Side-chain preferences of a minibinder against an endonuclease/exonuclease/phosphatase family protein

A proline in a loop of the target, where the binder's first helix rests, is the landmark of this site. The target is an endonuclease/exonuclease/phosphatase family protein from the Terrabacteria group, and the binder has 77 residues. All structures and binding changes described here are computational predictions, not experimental observations.

Target sequence: MCTHLEPTSPAVQVAQGNELIAGPANTNLPLIIIGDFNSNASGTGTPTYGNFINAGFRDVWVEVGKGQGFTCCQGSDLLNAVSSLNRRIDFILLKNGWNPIVADVVGEEQHDRTSTALWPSNHAGVFASLQL

Starting binder: MLTIKVLDEKLMGSLEAKEQMVKLQAKKAGLSPKRIKEITDKILEDFEKADVVLILKDGKAWYQFVNFKYQKPFKEV

Here is the predicted structure of the unmutated complex.
Amino acid sequence: MCTHLEPTSPAVQVAQGNELIAGPANTNLPLIIIGDFNSNASGTGTPTYGNFINAGFRDVWVEVGKGQGFTCCQGSDLLNAVSSLNRRIDFILLKNGWNPIVADVVGEEQHDRTSTALWPSNHAGVFASLQL
Amino acid sequence: MLTIKVLDEKLMGSLEAKEQMVKLQAKKAGLSPKRIKEITDKILEDFEKADVVLILKDGKAWYQFVNFKYQKPFKEV
Repeated sequence: MCTHLEPTSPAVQVAQGNELIAGPANTNLPLIIIGDFNSNASGTGTPTYGNFINAGFRDVWVEVGKGQGFTCCQGSDLLNAVSSLNRRIDFILLKNGWNPIVADVVGEEQHDRTSTALWPSNHAGVFASLQL
Repeated sequence: MLTIKVLDEKLMGSLEAKEQMVKLQAKKAGLSPKRIKEITDKILEDFEKADVVLILKDGKAWYQFVNFKYQKPFKEV
């Protein structure tokens, strides 16, 4: 499953998360949810991340990630000279049977910029290798 | 399995940045230069102002542009 949750309204974001948890993600099948949750894994801001963890989802970064795993945010023009990533808001969440092997963030290093000095995204990409 | 995320901004900057992110993600997965080019070209041909999810299994690749609340079928490359 892929998602991009509400960035500006905490009430809308929480409702979107609860809709996923109670609806299509309420399954005994092996499940992966990937996307931008706009919810800080540190617990600051919205409760949405905590709501997924409390519903029994596993965070790939918590299990096999190394370091802080910050995904947000570079400058919106992608031109900030130094990385400004300071929050983890993009996740790969697991339910039922998935075993995480590797996790990484992508595009966050100074040498990952284009030849025109653009960051690849204002978020770091999230990478995982999984086994069922 | 890979998650690729590209900010959708000004068209030209977004295309260059998106190309870079797709290449970095595919390289991280250990794909050949030929396969990286095939996947990158296909994703950029279908360009949408959205996040991209890439899934790799058994030499096959699928991708999806992530729009709010819509679960679309993955496209094969």

Each candidate mutates the working design, the best binder so far, and is compared with it.

Taken on its own, Phe68Pro is predicted to disfavor binding strongly. The original loop phenylalanine only grazes target His4 and Leu5, which does not explain why the candidate cannot be placed reliably on the target.

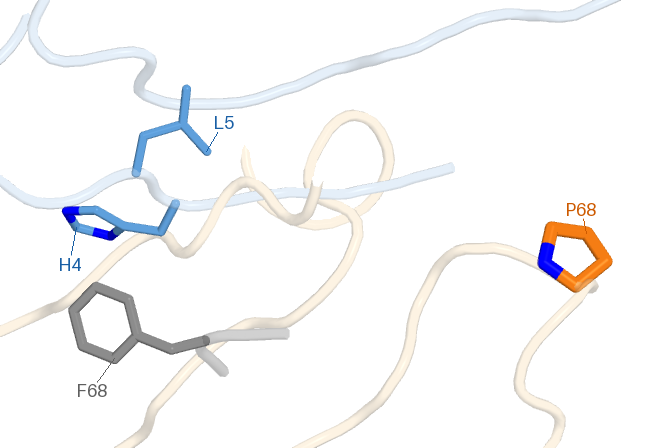
Phe68Pro on the earlier pose near target His4 and Leu5, with the old side chain gray, the new one orange and target residues blue. Only one of the repeated predictions is pictured each time, with dashes for its possible hydrogen bonds; some don't hold up in repeat predictions, and the text doesn't count them.

With Ile4Gln + Lys28Tyr + Val53Leu, predicted binding suffers badly, and no dependable complex emerges. Binder Lys28, in the first helix, ordinarily forms a salt bridge with target Asp104. Tyrosine cannot supply that charge, though the two strand mutations may also contribute.

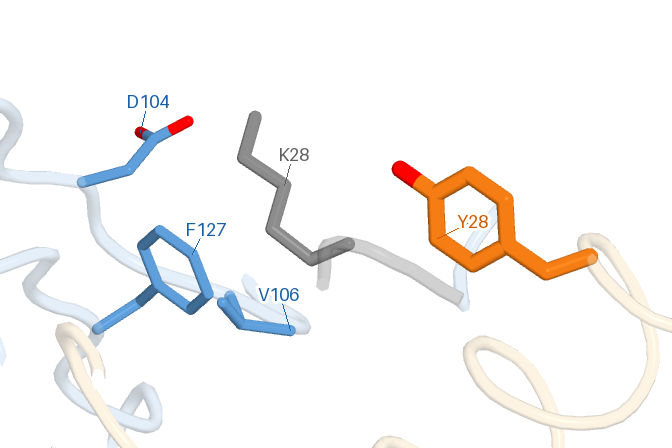
Lys28Tyr on the earlier pose, with target Asp104, Val106 and Phe127.

The binder with Phe74Tyr is predicted to be comparable to the working design, which stays. This loop ring brushes target Cys2, and as tyrosine also Met1, so the hydroxyl probably has little to engage.

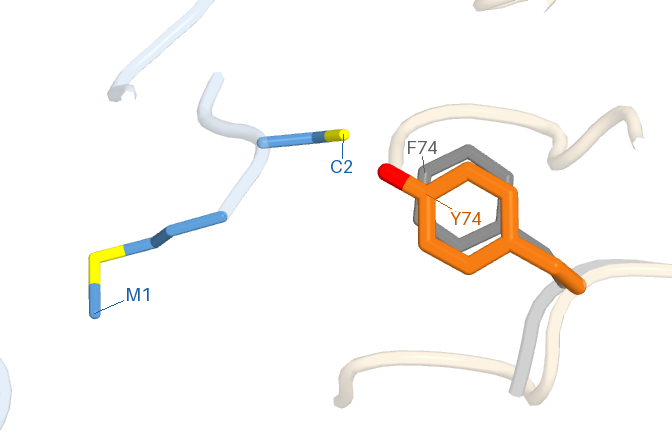
Phe74Tyr beside target Met1 and Cys2.

The Leu24Phe change greatly hurts modelled binding. The helix leucine lies against target Asp112 and Pro120, whereas phenylalanine leaves the binder's placement uncertain. The ring may be too bulky for this space.

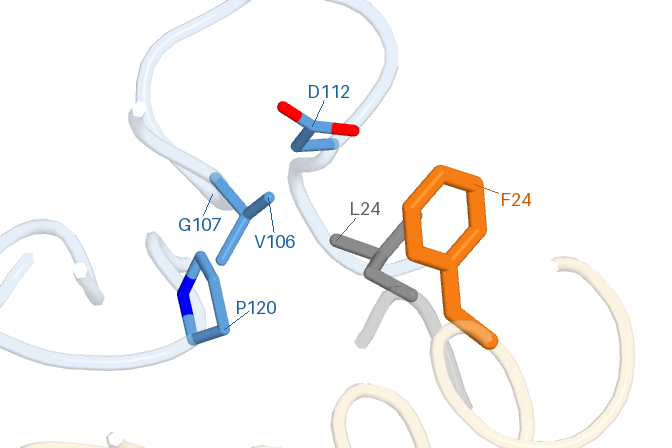
Leu24Phe with target Val106, Asp112 and Pro120.

In the presence of Asp8Lys, predicted binding is enhanced, and this becomes the working design. The aspartate, in the first strand, has no stable partner. Lysine lies along target Ile34, Gly35 and Val126, forms a salt bridge with Asp90 and pairs backbones with Val126. Its long, positively tipped chain plausibly suits a hydrophobic patch beside an acid. Binder Leu2 also gains a backbone hydrogen bond to target Leu132.

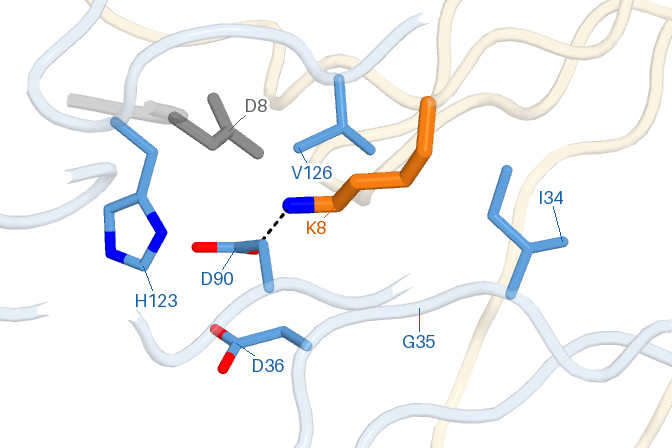
Asp8Lys on the new pose, with target Ile34, Gly35, Asp90 and Val126.

The computed affinity of the Val6Leu candidate comes out behind. The first-strand valine nestles against target Ile34, Ile92 and Leu130 and pairs backbones with Ala128. Leucine holds no lasting contact, and the strand's tip detaches, suggesting that a compact, beta-branched residue fits better.

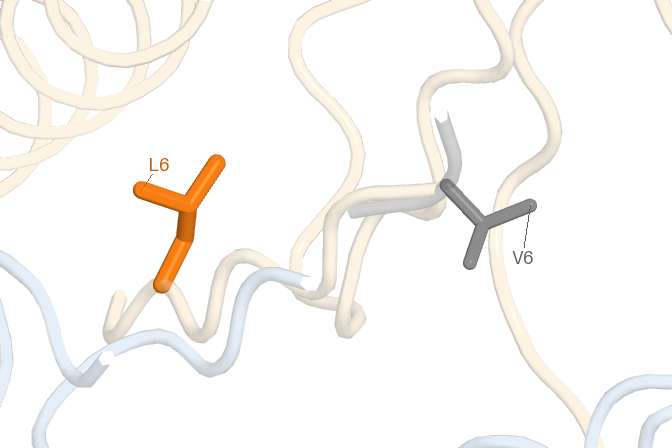
Val6Leu on the new pose, with no target residue close enough to draw.

Taken together, Lys5Trp + Met21Val + Gln64Trp are predicted to disfavor binding strongly. Binder position 5, in the first strand, loses target Phe127 and Ser129, while helix position 21 keeps target Pro120 but loses Val106 and Ser121. Binder Trp64 settles against target Cys2. The whole binder shifts, and no single mutation can be blamed.

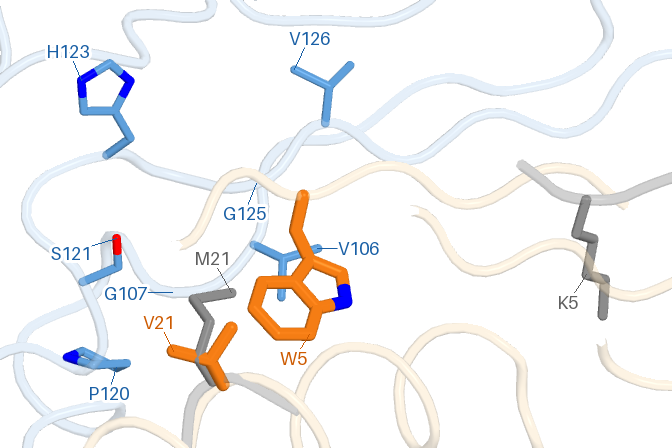
Met21Val and Lys5Trp with target Val106, Pro120, Ser121 and Val126.

With Leu24Phe + Lys28Glu + Val53Ser, modelled binding suffers severely, and the binding mode is unresolved. Leu24Phe is already unfavorable alone in the starting design. In addition, glutamate may repel target Asp104, and serine offers little hydrophobic surface to target Cys2 and Ile34.

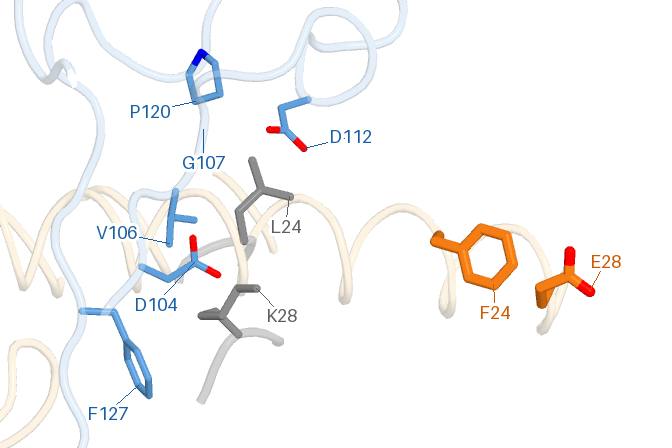
Lys28Glu and Leu24Phe on the earlier pose, with target Asp104, Asp112, Pro120 and Phe127.

The binder with Ile4Asn + Lys8Asp + Val53Asn is predicted to be far weaker, with no trustworthy placement. Aspartate cannot keep the salt bridge to target Asp90, and the asparagines replace hydrophobic strand residues that cover target Trp98, Cys2 and Ile34. Any of these could matter.

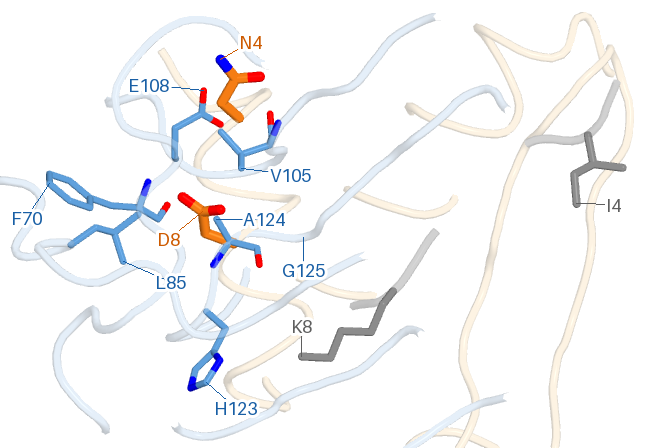
Lys8Asp and Ile4Asn on the earlier pose, with target residues including Val105, Glu108 and His123.

The Lys5Tyr change hurts predicted binding. The lysine stretches over target Phe127 and Ser129, whereas tyrosine merely skims Val126, and binder Met12 loses target Leu78 and Ser121. New contacts with target Thr3 and Glu19 apparently do not compensate. Like tryptophan, tyrosine may be too broad for this strand position.

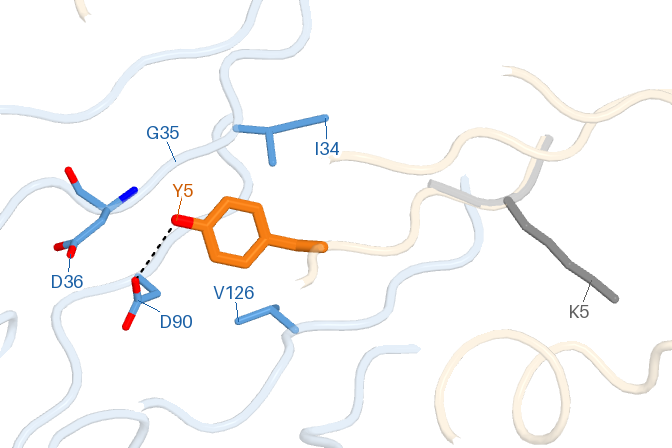
Lys5Tyr on the new pose, with target Ile34, Asp90 and Val126.

In the presence of Ala17Thr + Met21Gln + Asp51Asn, computed binding is greatly diminished, and no reliable complex forms. The two helix mutations bring polar groups toward target Pro120, which probably prefers nonpolar neighbors. Asp51Asn removes a like charge near target Asp36, but its own effect cannot be separated.

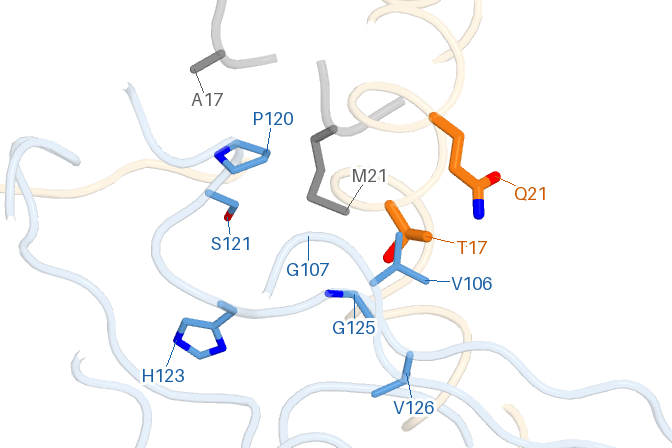
Met21Gln and Ala17Thr on the earlier pose, with target Val106, Pro120 and Ser121.

The predicted affinity of Phe68Pro, now made alongside binder Lys8, comes out ahead, and the mutation is carried forward. Here phenylalanine rests on target His4, Leu5 and Pro7, while proline only grazes His4, so contacts do not explain the gain. The reversal shows that a mutation's effect can depend on the rest of the binder.

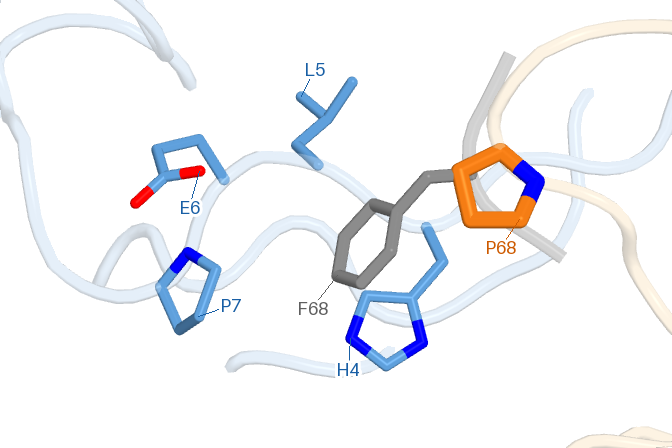
Phe68Pro with target His4, Leu5, Glu6 and Pro7.

Taken on its own, Gln25Ala is predicted to disfavor binding. The helix glutamine covers target Val106 and Gly125, while alanine scarcely reaches Val106. The lost packing may be a cost in this background.

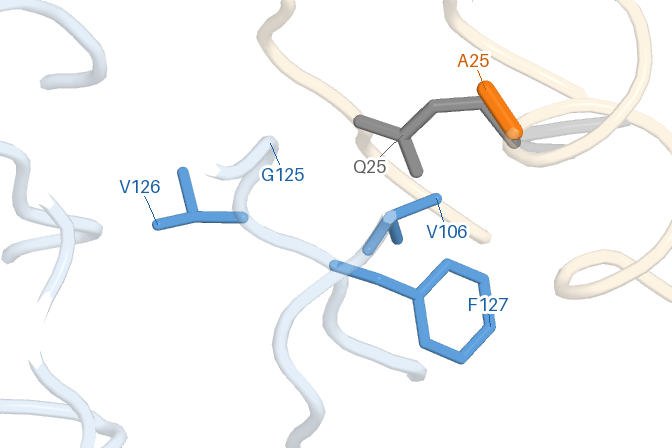
Gln25Ala with target Val106, Gly125, Val126 and Phe127.

With Ile4Thr + Met21Val + Gln25Ala, computed binding suffers. Threonine preserves the contact with target Trp98 and the backbone bond to Leu130, but both shortened helix residues withdraw from target Val106, and the binder's tip releases target Gln131 and Leu132. Gln25Ala alone could account for the decline.

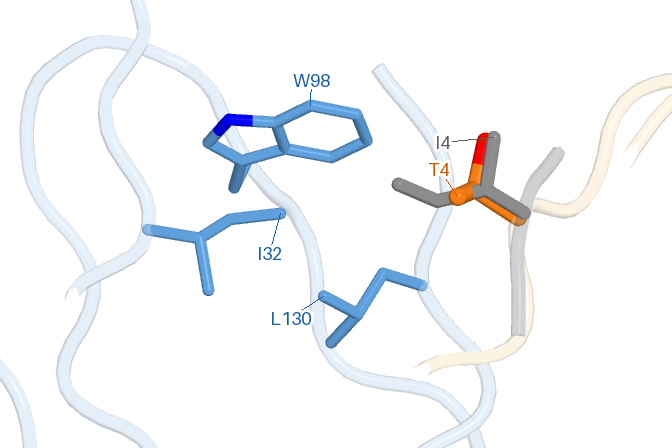
Ile4Thr with target Ile32, Trp98 and Leu130.

The binder with Glu9Phe + Lys18Ala + Gln25Ala is predicted to be far stronger and becomes the working design. Before and after, binder strand position 9 only brushes target Gly125, as helix position 18 does target Pro120, while Gln25Ala again gives up packing. Contacts therefore do not explain the gain. Since Gln25Ala alone is unfavorable, the benefit presumably involves one or both of its companions.

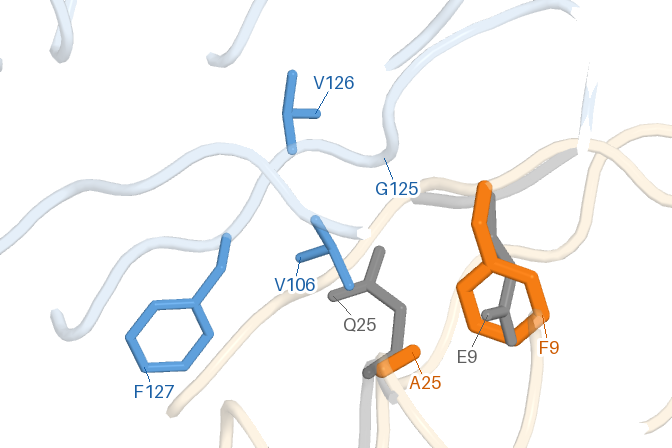
Gln25Ala and Glu9Phe with target Val106, Gly125, Val126 and Phe127.

The Leu2Glu change is neutral for predicted binding and is not kept. Glutamate gives up packing against target Trp98 and Leu132 but retains the backbone bond to Leu132, suggesting that the backbone matters most at this end of the strand.

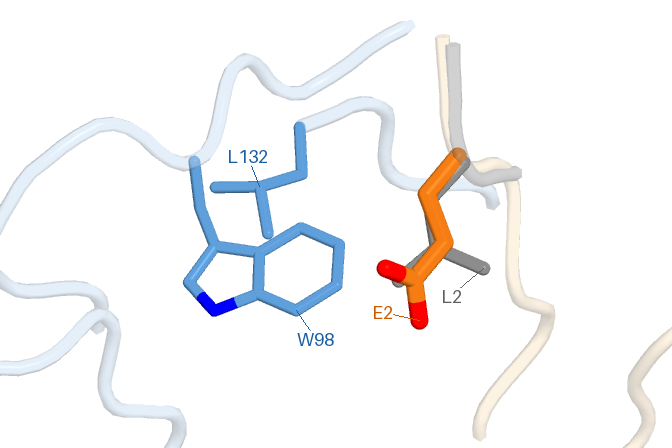
Leu2Glu beside target Trp98 and Leu132.

In the presence of Gln20Phe, modelled binding appears unaffected, and the working design stands. This helix position trades a hydrogen bond to the backbone of target Asp112 for packing against that residue, still touching Thr114 and Pro120. The exchange seems roughly even.

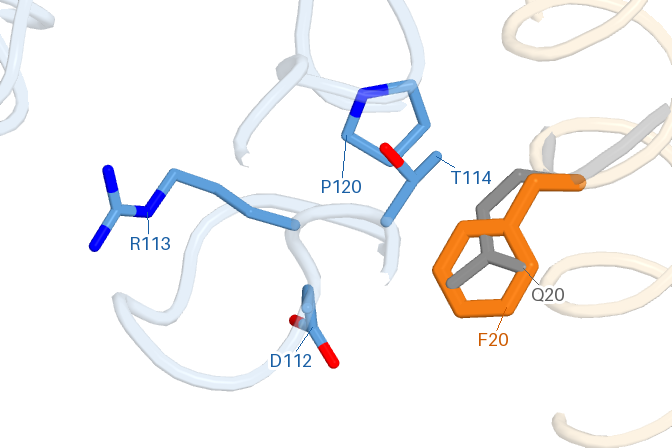
Gln20Phe with target Asp112, Arg113, Thr114 and Pro120.

The expected affinity of the Leu24Val candidate comes out even, so leucine stays. Valine leaves target Asp112 and Pro120 for Val106. The position apparently accepts a smaller aliphatic residue more readily than a ring.

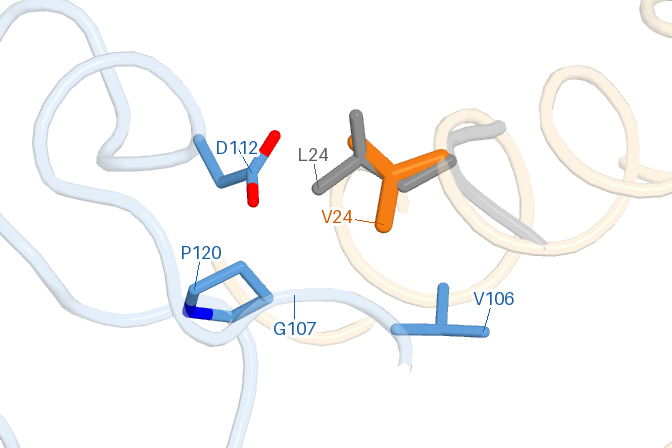
Leu24Val with target Val106, Asp112 and Pro120.

Taken together, Lys10Ala + Ala29Val + Gln71Met are predicted to disfavor binding. Binder strand position 10 keeps its backbone bond to target Ser121 but loses a hydrogen bond to Asn122 and contact with His123. Binder Met71, in a loop, loses the hydrogen bond to target Cys2. These losses may outweigh the closer fit of binder Val29 against target Phe127.

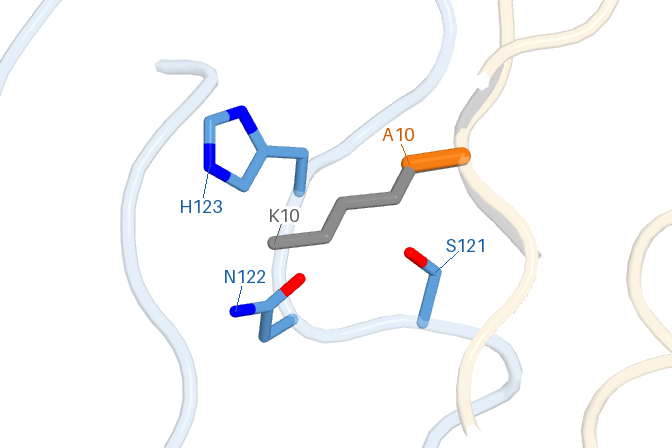
Lys10Ala with target Ser121, Asn122 and His123.

The best design carries Asp8Lys + Glu9Phe + Lys18Ala + Gln25Ala + Phe68Pro. It is predicted to bind far better than the start, with a confidently modelled interface.

Best binder: MLTIKVLKFKLMGSLEAAEQMVKLAAKKAGLSPKRIKEITDKILEDFEKADVVLILKDGKAWYQFVNPKYQKPFKEV

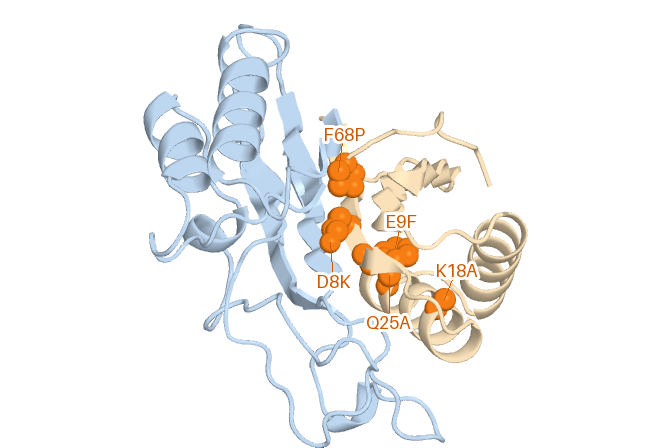
The whole complex, with the target pale blue, the binder pale orange and side chains that differ from the start as orange spheres.

The predictions favor a binder whose first strand pairs backbones with the target from Val126 to Leu132. That strand does best with a compact valine at position 6 and a lysine at position 8 reaching target Asp90. Binder Lys5 lies over target Phe127, and binder Lys10 hydrogen-bonds to target Asn122. In the helix, the favored design sets nonpolar Ala17, Met21 and Leu24 around target Pro120, and binder Lys28 against target Asp104. Binder Val53 adds hydrophobic cover for target Cys2 and Ile34. Binder Phe9 and Ala18 are supported only as a pair alongside Ala25, and Pro68 only with Lys8 present.

Binder positions 2, 20 and 74 tolerate the substitutions tried, and position 24 accepts valine. The predictions argue against aromatic rings at positions 5 and 24, leucine at 6 and aspartate at 8. Less certainly, because the evidence comes from combined mutations, they also disfavor replacing the binder's Lys10 or Lys28, shortening its Met21, or putting polar side chains at positions 17, 21 and 53.